Mutating a minibinder against Burkholderiales dihydrofolate reductase

Target sequence: MKPHISLIVARSQNGVIGKDGKLPWHFPEDLKFFKQITIGKPIIMGRHTWESIGRPLPGRRNVVVTRQPDYKADKAEVVHSLEDAVKLFTPNDNVFIIGGANLYRQALPIVDTAWITEILQDFEGDTTFDSLDLHDWKRVWVEEHPAGESGPWAYRFQRFDRIRHSTY

Starting binder: MSEFEIVQKEKEKFEKAIKKELEKLKDKNLSEEEIFDILLKNFAKMNKNAGFPDDPDERFSIFMQVSGMLQKLIKEYKEEQKKQ

Predicted structure:
């Protein structure tokens, strides 16, 4: 009845590499991975995320969730609740929640799959997404990237699937 | 200075600027959401001057990292205000 619902998030690490005086948030490996996972699939985002990107992410159906009535998002679909966003889709769809923090929190109870990029640093955490409860989630895939490969930090890409407790 | 230390310094510089903005707001009794909106608007002004990329995927990646940083700093600020 519902689509497959995924979320995708990087746990905020303030240590992404600045290159040639650029901003310290440059993490092209995560950007490439994000594109690879989401391209061709619907994405659902909050108003602040939409306003920050300024236009649709190409090659993906963009859905914006906001409580503001009459909100307009040029070349994107606007809905007024997460429930309404989900109703746009069918069980054959694989839909991605891409943030921000408020939307992740609302979506987590109904998410089937979580894609989490972890930057392995000695920094204090500044993520908008807390750790999953591993009682309810199983890591089914991981790709480790050691420090020195493309920057001074180790990082990993991860997929977690929700554990479904069978009831008969 | 290693690449790690250079990036750490830039992060600390940004965090210090945000904390300075938070101090300007301390007597206004604002909610976390109101503070976030103010800080995000100030970040947008900074980006106009810093050559923020035109590519929407790059903009998204940067915004998500900044959003997490802002929310962490706001929570810490609110906790510190309760102790004072």
């Amino acid at each position: 009845m519902k689509p497959h619902i995924s979320l995708i998030v990087a746990r905020s690490q303030n240590g992404v590499i600045g290159k040639d005086g650029k901003l310290p948030w440059h993490f092209p490996e995560d950007l490439k991975f994000f594109k690879q996972i989401t391209i061709g699939k619907p994405i659902i985002m909050g108003r602040h995320t939409w306003e920050s990107i300024g236009r649709p992410l190409p090659g993906r159906r963009n859905v914006v969730v906001t409580r503001q009535p009459d909100y307009k998002a040029d070349k994107a679909e606007v809905v007024h609740s997460l429930e309404d966003a989900v109703k746009l889709f069918t069980p054959n769809d694989n839909v991605f929640i891409i943030g921000g923090a408020n939307l992740y929190r609302q979506a987590l109870p109904i998410v089937d799959t979580a894609w989490i990029t972890e930057i392995l640093q000695d920094f204090e955490g500044d993520t908008t997404f807390d750790s999953l409860d591993l009682h309810d989630w199983k890591r089914v895939w991981v790709e480790e990237h050691p420090a020195g490969e493309s920057g001074p930090w180790a990082y990993r890409f991860q997929r977690f699937d929700r554990i479904r407790h069978s009831t008969y | 200075m290693s690449e790690f230390e250079i990036v750490q310094k830039e992060k600390e510089k940004f965090e210090k600027a945000i904390k300075k903005e938070l101090e300007k707001l301390k007597d206004k009794n604002l909610s976390e959401e109101e503070i976030f909106d103010i800080l995000l608007k100030n970040f947008a002004k900074m980006n106009k001057n810093a050559g923020f990329p035109d590519d929407p995927d790059e903009r998204f990646s940067i915004f998500m990292q900044v959003s997490g940083m802002l929310q962490k700093l706001i929570k810490e600020y609110k906790e510190e205000q309760k102790k004072q």

The 84-residue binder initially set its third helix against a largely hydrophobic site on the reductase, including target Trp25, Leu31, Phe34, Ile53 and Ile98, bordered by basic Lys35, Arg55 and Arg60. All structures and binding outcomes here were predicted, not measured. Each candidate was made from and compared with the best design so far, called the template.

1. Val7Ser, Phe14Leu and Val66Leu left a far weaker predicted binder. Val7 had touched target Val16, Ile17 and Trp153, while Phe14 and Val66 had met target Trp25. Disturbing this hydrophobic packing may have hurt, but the candidate could not be placed reliably. The starting design remained the template.

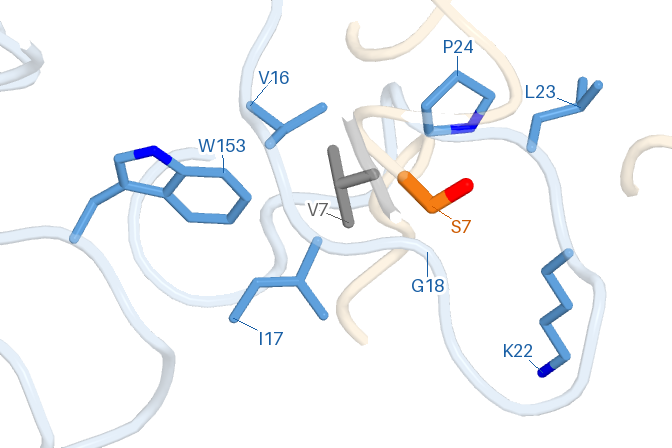
Val7Ser overlaid on the earlier pose, with the old side chain gray, the new one orange, and target residues including Val16, Ile17 and Trp153 blue. Here and below, any dashes link polar atoms that lie close in one sampled model; the text follows the consensus of the predictions, so the two can differ.

2. Ile6Arg, Glu33Asp, Phe63Tyr and Leu70Phe were computed to be better than the template. Unlike Glu33, the shorter Asp33 formed a salt bridge with target Arg47 and a hydrogen bond to target His48. Binder Asp37 also paired with that arginine, so charge pairing may have helped. Tyr63 kept the phenylalanine's contacts with target His48, Thr49 and Ser52, while positions 6 and 70 still had no stable partner. All four mutations were kept.

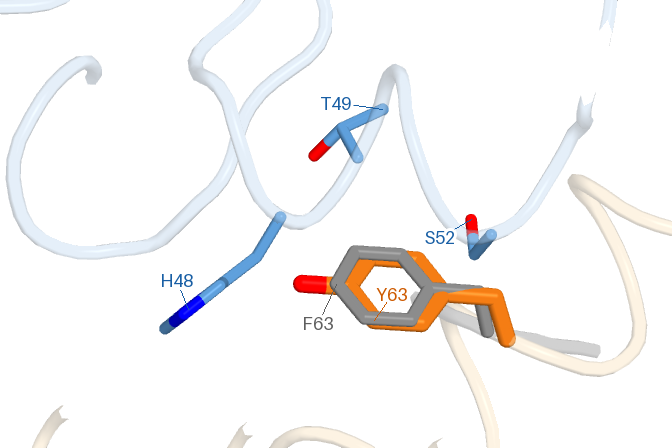
Phe63Tyr beside target His48, Thr49 and Ser52.

3. With Ala50Ile, Pro56Ile, Asp57Glu and Tyr63Phe, predicted binding went down. Glu57 kept the salt bridge to target Arg60 and added one to target Lys35, but Ile56 traded target Leu57 for Ile53, Phe63 lost target His48, and Ile50 lost the alanine's faint contacts. The binder also shifted, which may have outweighed the extra bridge. None was kept.

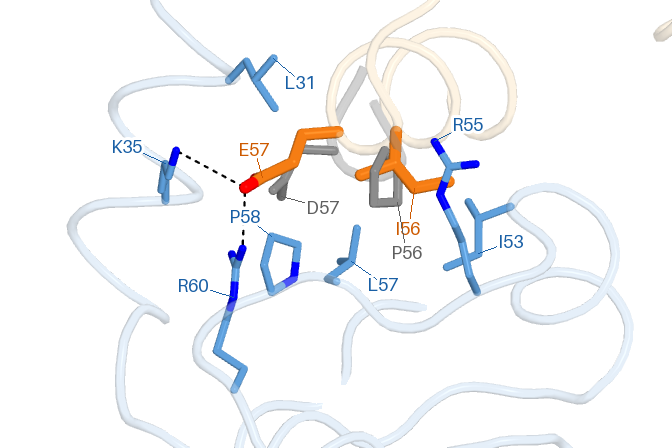
Asp57Glu and Pro56Ile near target Lys35, Ile53, Arg55 and Arg60.

4. Asp27Gly, Asn47Val and Gln71Asp brought a large improvement in predicted affinity. Gln71 had only grazed target Ala101, and none of the new residues made a lasting contact, so direct interactions did not explain the gain. Elsewhere, binder Leu40 reached target Glu51, binder Phe52 met target His26, and binder Asp54 gained a salt bridge to target Arg55, suggesting an indirect effect. This became the template.

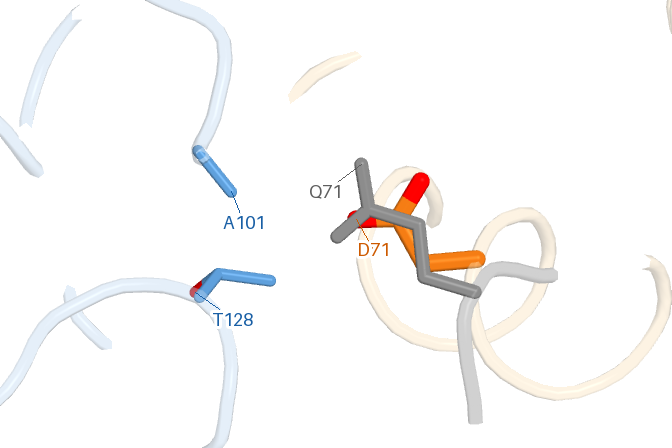
Gln71Asp near target Ala101 and Thr128.

5. Bearing Met46Leu, the binder was predicted to bind with about the same strength. Both side chains rested on target Trp25 from helix 2, so either hydrophobic residue apparently served. The template kept methionine.

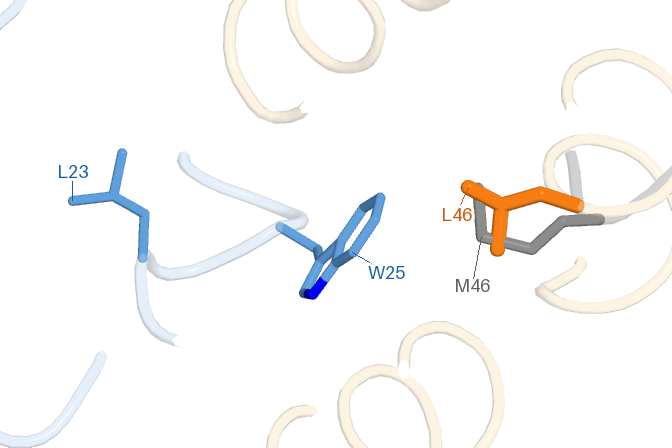
Met46Leu beside target Leu23 and Trp25.

6. In the Glu10Arg, Asp33Glu and Phe52Tyr candidate, modelled recognition was poorer than in the template. Position 10 stayed out of contact, and Glu33 preserved the bridge to target Arg47. Tyr52, in the loop before helix 3, lost the phenylalanine's packing against target His26, and binder Arg59 lost its hydrogen bond to the backbone of target Ser52. Either loss could have mattered, and the set was dropped.

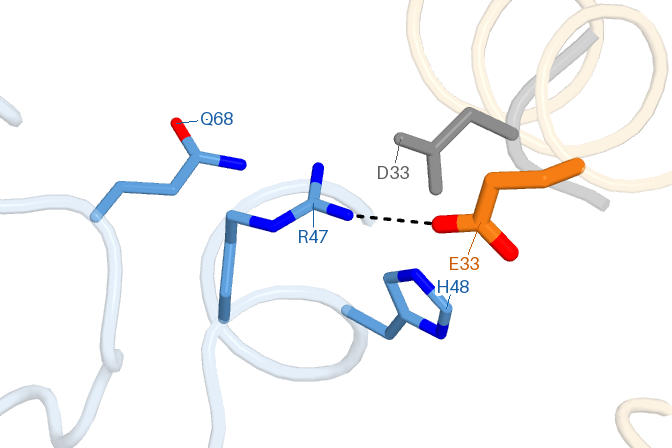
Asp33Glu near target Arg47, His48 and Gln68.

7. Phe4Leu, Val47Ile, Phe60Ile and Val66Tyr made a much weaker binder in the prediction. Phe60 had sat among target Phe34, Thr49, Ile53 and Ile98, and the smaller isoleucine no longer reached the first of these. Leu4 lost target Pro152 and Trp153, position 66 moved from target Trp25 to Lys22 as the binder shifted, and position 47 still had no partner. Lost aromatic packing was a plausible cause, though not isolated. The template stood.

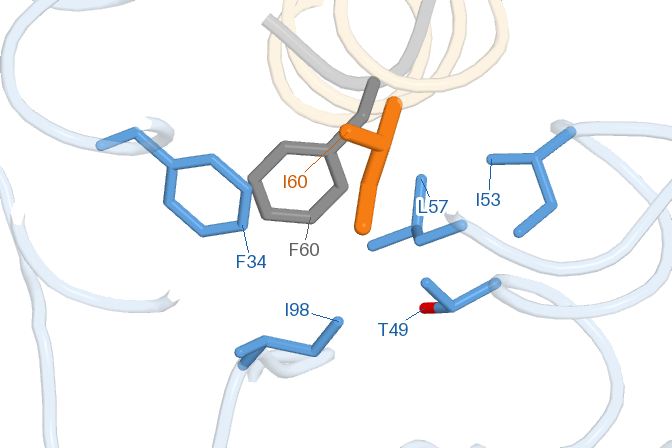
Phe60Ile among target Phe34, Thr49, Ile53, Leu57 and Ile98.

8. Asp54Tyr, Gly68Gln and Asp71Leu were computed to be far worse than the template. Asp54 had held target Arg55 through a backbone hydrogen bond and a salt bridge, and neutral tyrosine cannot supply that charge. Positions 68 and 71 had lacked stable contacts. No dependable model of the complex emerged, leaving the cause uncertain, and the set was discarded.

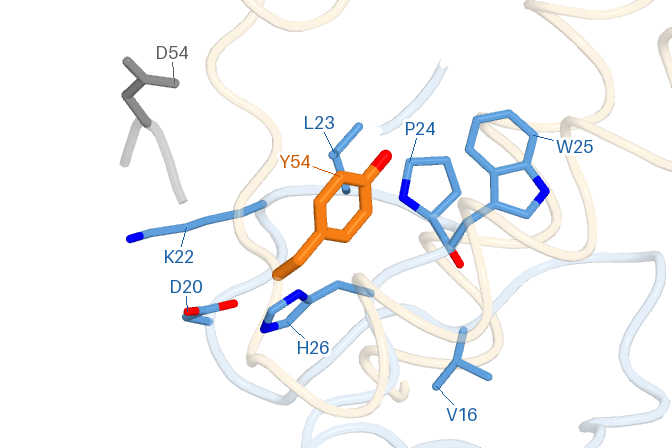
Asp54Tyr overlaid on the earlier pose, with target residues including Lys22, Trp25 and His26.

9. With Arg6Glu, predicted binding stayed about level. Neither residue at this helix 1 position engaged the target, which probably explained why reversing the charge was tolerated. Arg6 stayed.

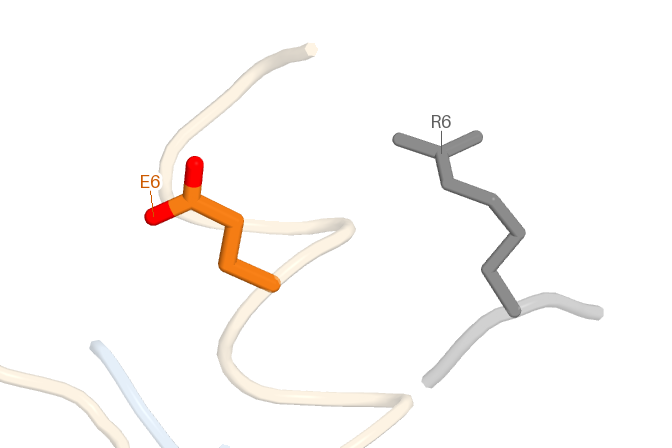
Arg6Glu with the old binder overlaid on the new pose and no target residue near enough to draw.

10. Lys11Val brought no real departure from the template's predicted affinity. Lysine had lain against target Trp25, whereas valine met target Lys22 and Leu23, seemingly an even trade for helix 1. Lys11 was retained.

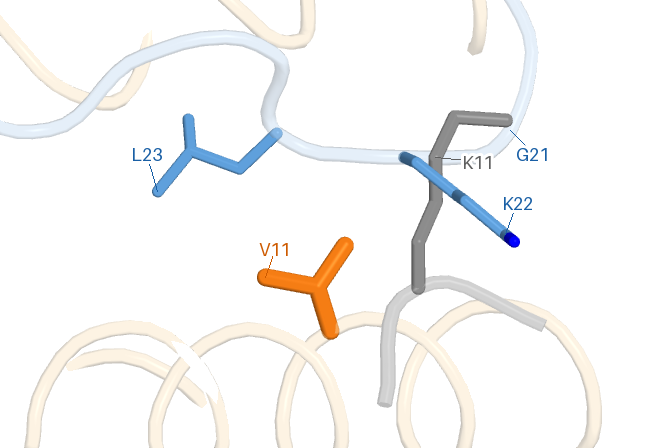
Lys11Val near target Gly21, Lys22 and Leu23, with the old binder overlaid on the new pose.

11. Carrying Pro53Glu, the binder was expected to bind more strongly. Neither loop residue touched the target consistently, but the binder repositioned: its Phe4 and Val7 met target His26, and its Lys11 hydrogen-bonded to the backbone of target Trp25, while its Glu58 and Gln65 gave up contacts. Removing proline's backbone constraint may have allowed the move. This became the template.

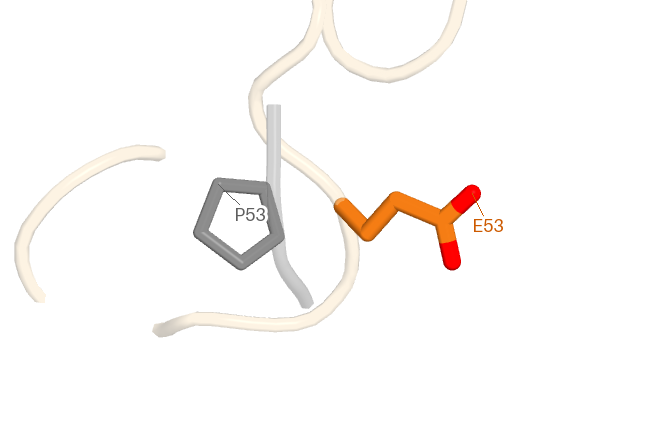
Pro53Glu, with no target residue near enough to draw.

12. In the Pro56Ala candidate, modelled recognition roughly equalled the template's. At the start of helix 3, alanine kept target Arg55 but lost target Leu57, which binder Phe60 picked up, perhaps in compensation. Pro56 stayed.

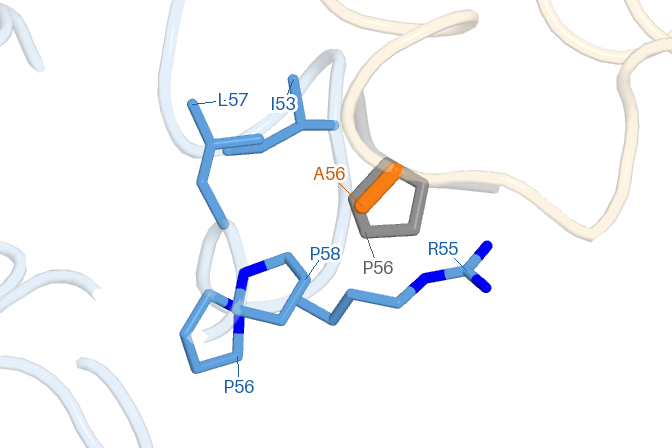
Pro56Ala near target Ile53, Arg55 and Leu57.

13. Gln8Glu, Ala44Lys, Glu58Lys and Val66Ile left a weaker predicted binder. Their own contacts changed little: position 58 still met target Leu31, positions 8 and 66 remained marginal, and position 44 had no partner. However, binder Lys11 lost its bond to target Trp25, binder Glu12 lost its bridge to target Lys22, and binder Arg59 approached the like-charged target Arg55. The altered charges may have unsettled these polar interactions. None was kept.

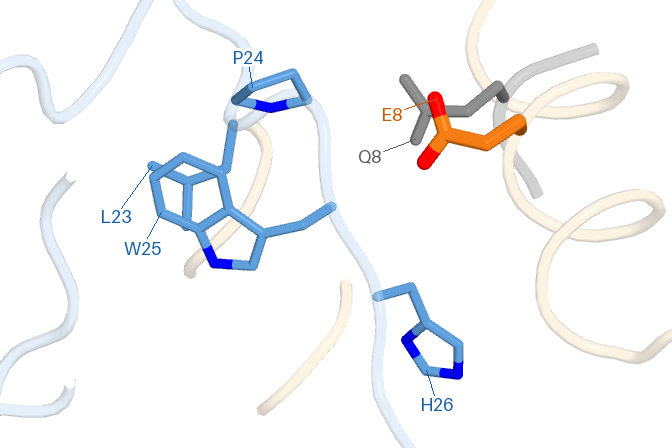
Gln8Glu near target Leu23, Pro24, Trp25 and His26.

14. Glu15Met, Phe36Ile and Phe52Glu came out far worse than the template in the prediction. Glu15 had formed a salt bridge with target Lys22, Phe36 had covered target His48 and Glu51, and Phe52 had leaned on target His26. Removing a charge and two rings plausibly cost too much, though the new contacts could not be modelled with confidence. The template stood.

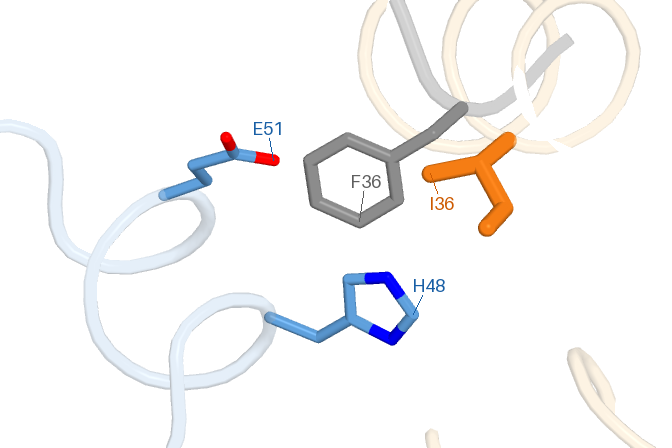
Phe36Ile beside target His48 and Glu51.

15. Bearing Asp57Trp, the binder showed essentially unchanged predicted strength. Tryptophan gave up the salt bridge to target Arg60 but spread across target Leu31, Phe34, Lys35, Leu57, Pro58 and Arg60. Broader packing apparently offset the lost charge pair. Asp57 stayed.

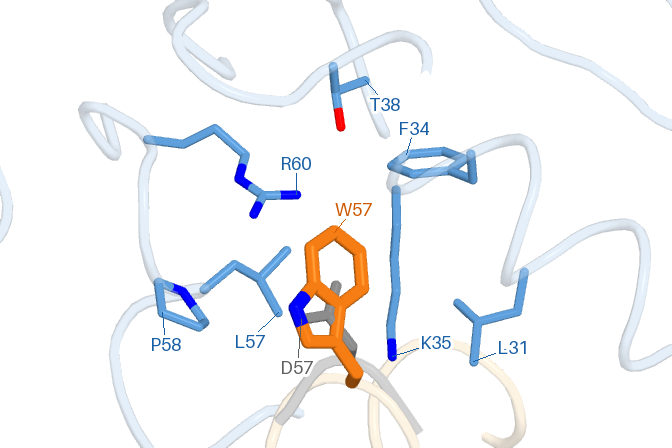
Asp57Trp among target Leu31, Phe34, Lys35, Leu57, Pro58 and Arg60.

The best design was candidate 11, predicted to bind far better than the start. It carried Ile6Arg, Asp27Gly, Glu33Asp, Asn47Val, Pro53Glu, Phe63Tyr, Leu70Phe and Gln71Asp.

Final binder: MSEFERVQKEKEKFEKAIKKELEKLKGKNLSEDEIFDILLKNFAKMVKNAGFEDDPDERFSIYMQVSGMFDKLIKEYKEEQKKQ

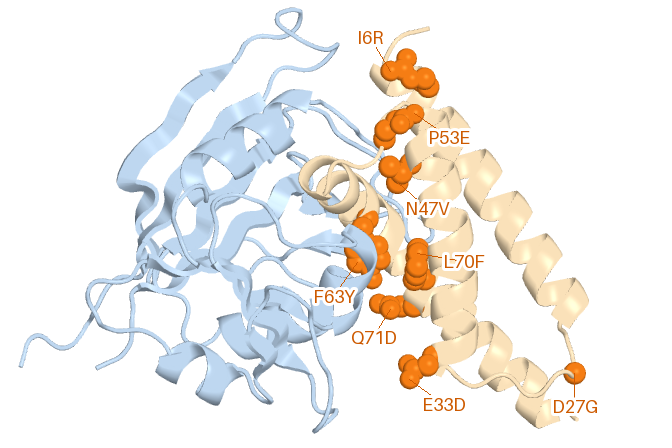
The final complex, with the target pale blue, the binder pale orange and side chains that differ from the start as orange spheres.

Against this target, the predictions favored aromatic anchors on helix 3: Phe60 in the pocket around target Phe34 and Ile98, and Tyr63 against target His48, Thr49 and Ser52. Binder Phe4, Phe36 and Phe52 added flanking rings. Acidic residues matched the basic rim, with binder Glu12 and Glu15 at target Lys22, and binder Asp33, Asp54 and Asp57 at target Arg47, Arg55 and Arg60, respectively. Away from direct contact, the predictions preferred glutamate to proline at binder position 53, and favored Gly27, Val47 and Asp71 as a group.

Binder positions 6, 11, 46, 56 and 57 tolerated the single mutations tried. The predictions argued against shrinking the aromatic anchors or removing the acids at binder positions 15 and 54, although those changes were only ever tested alongside others.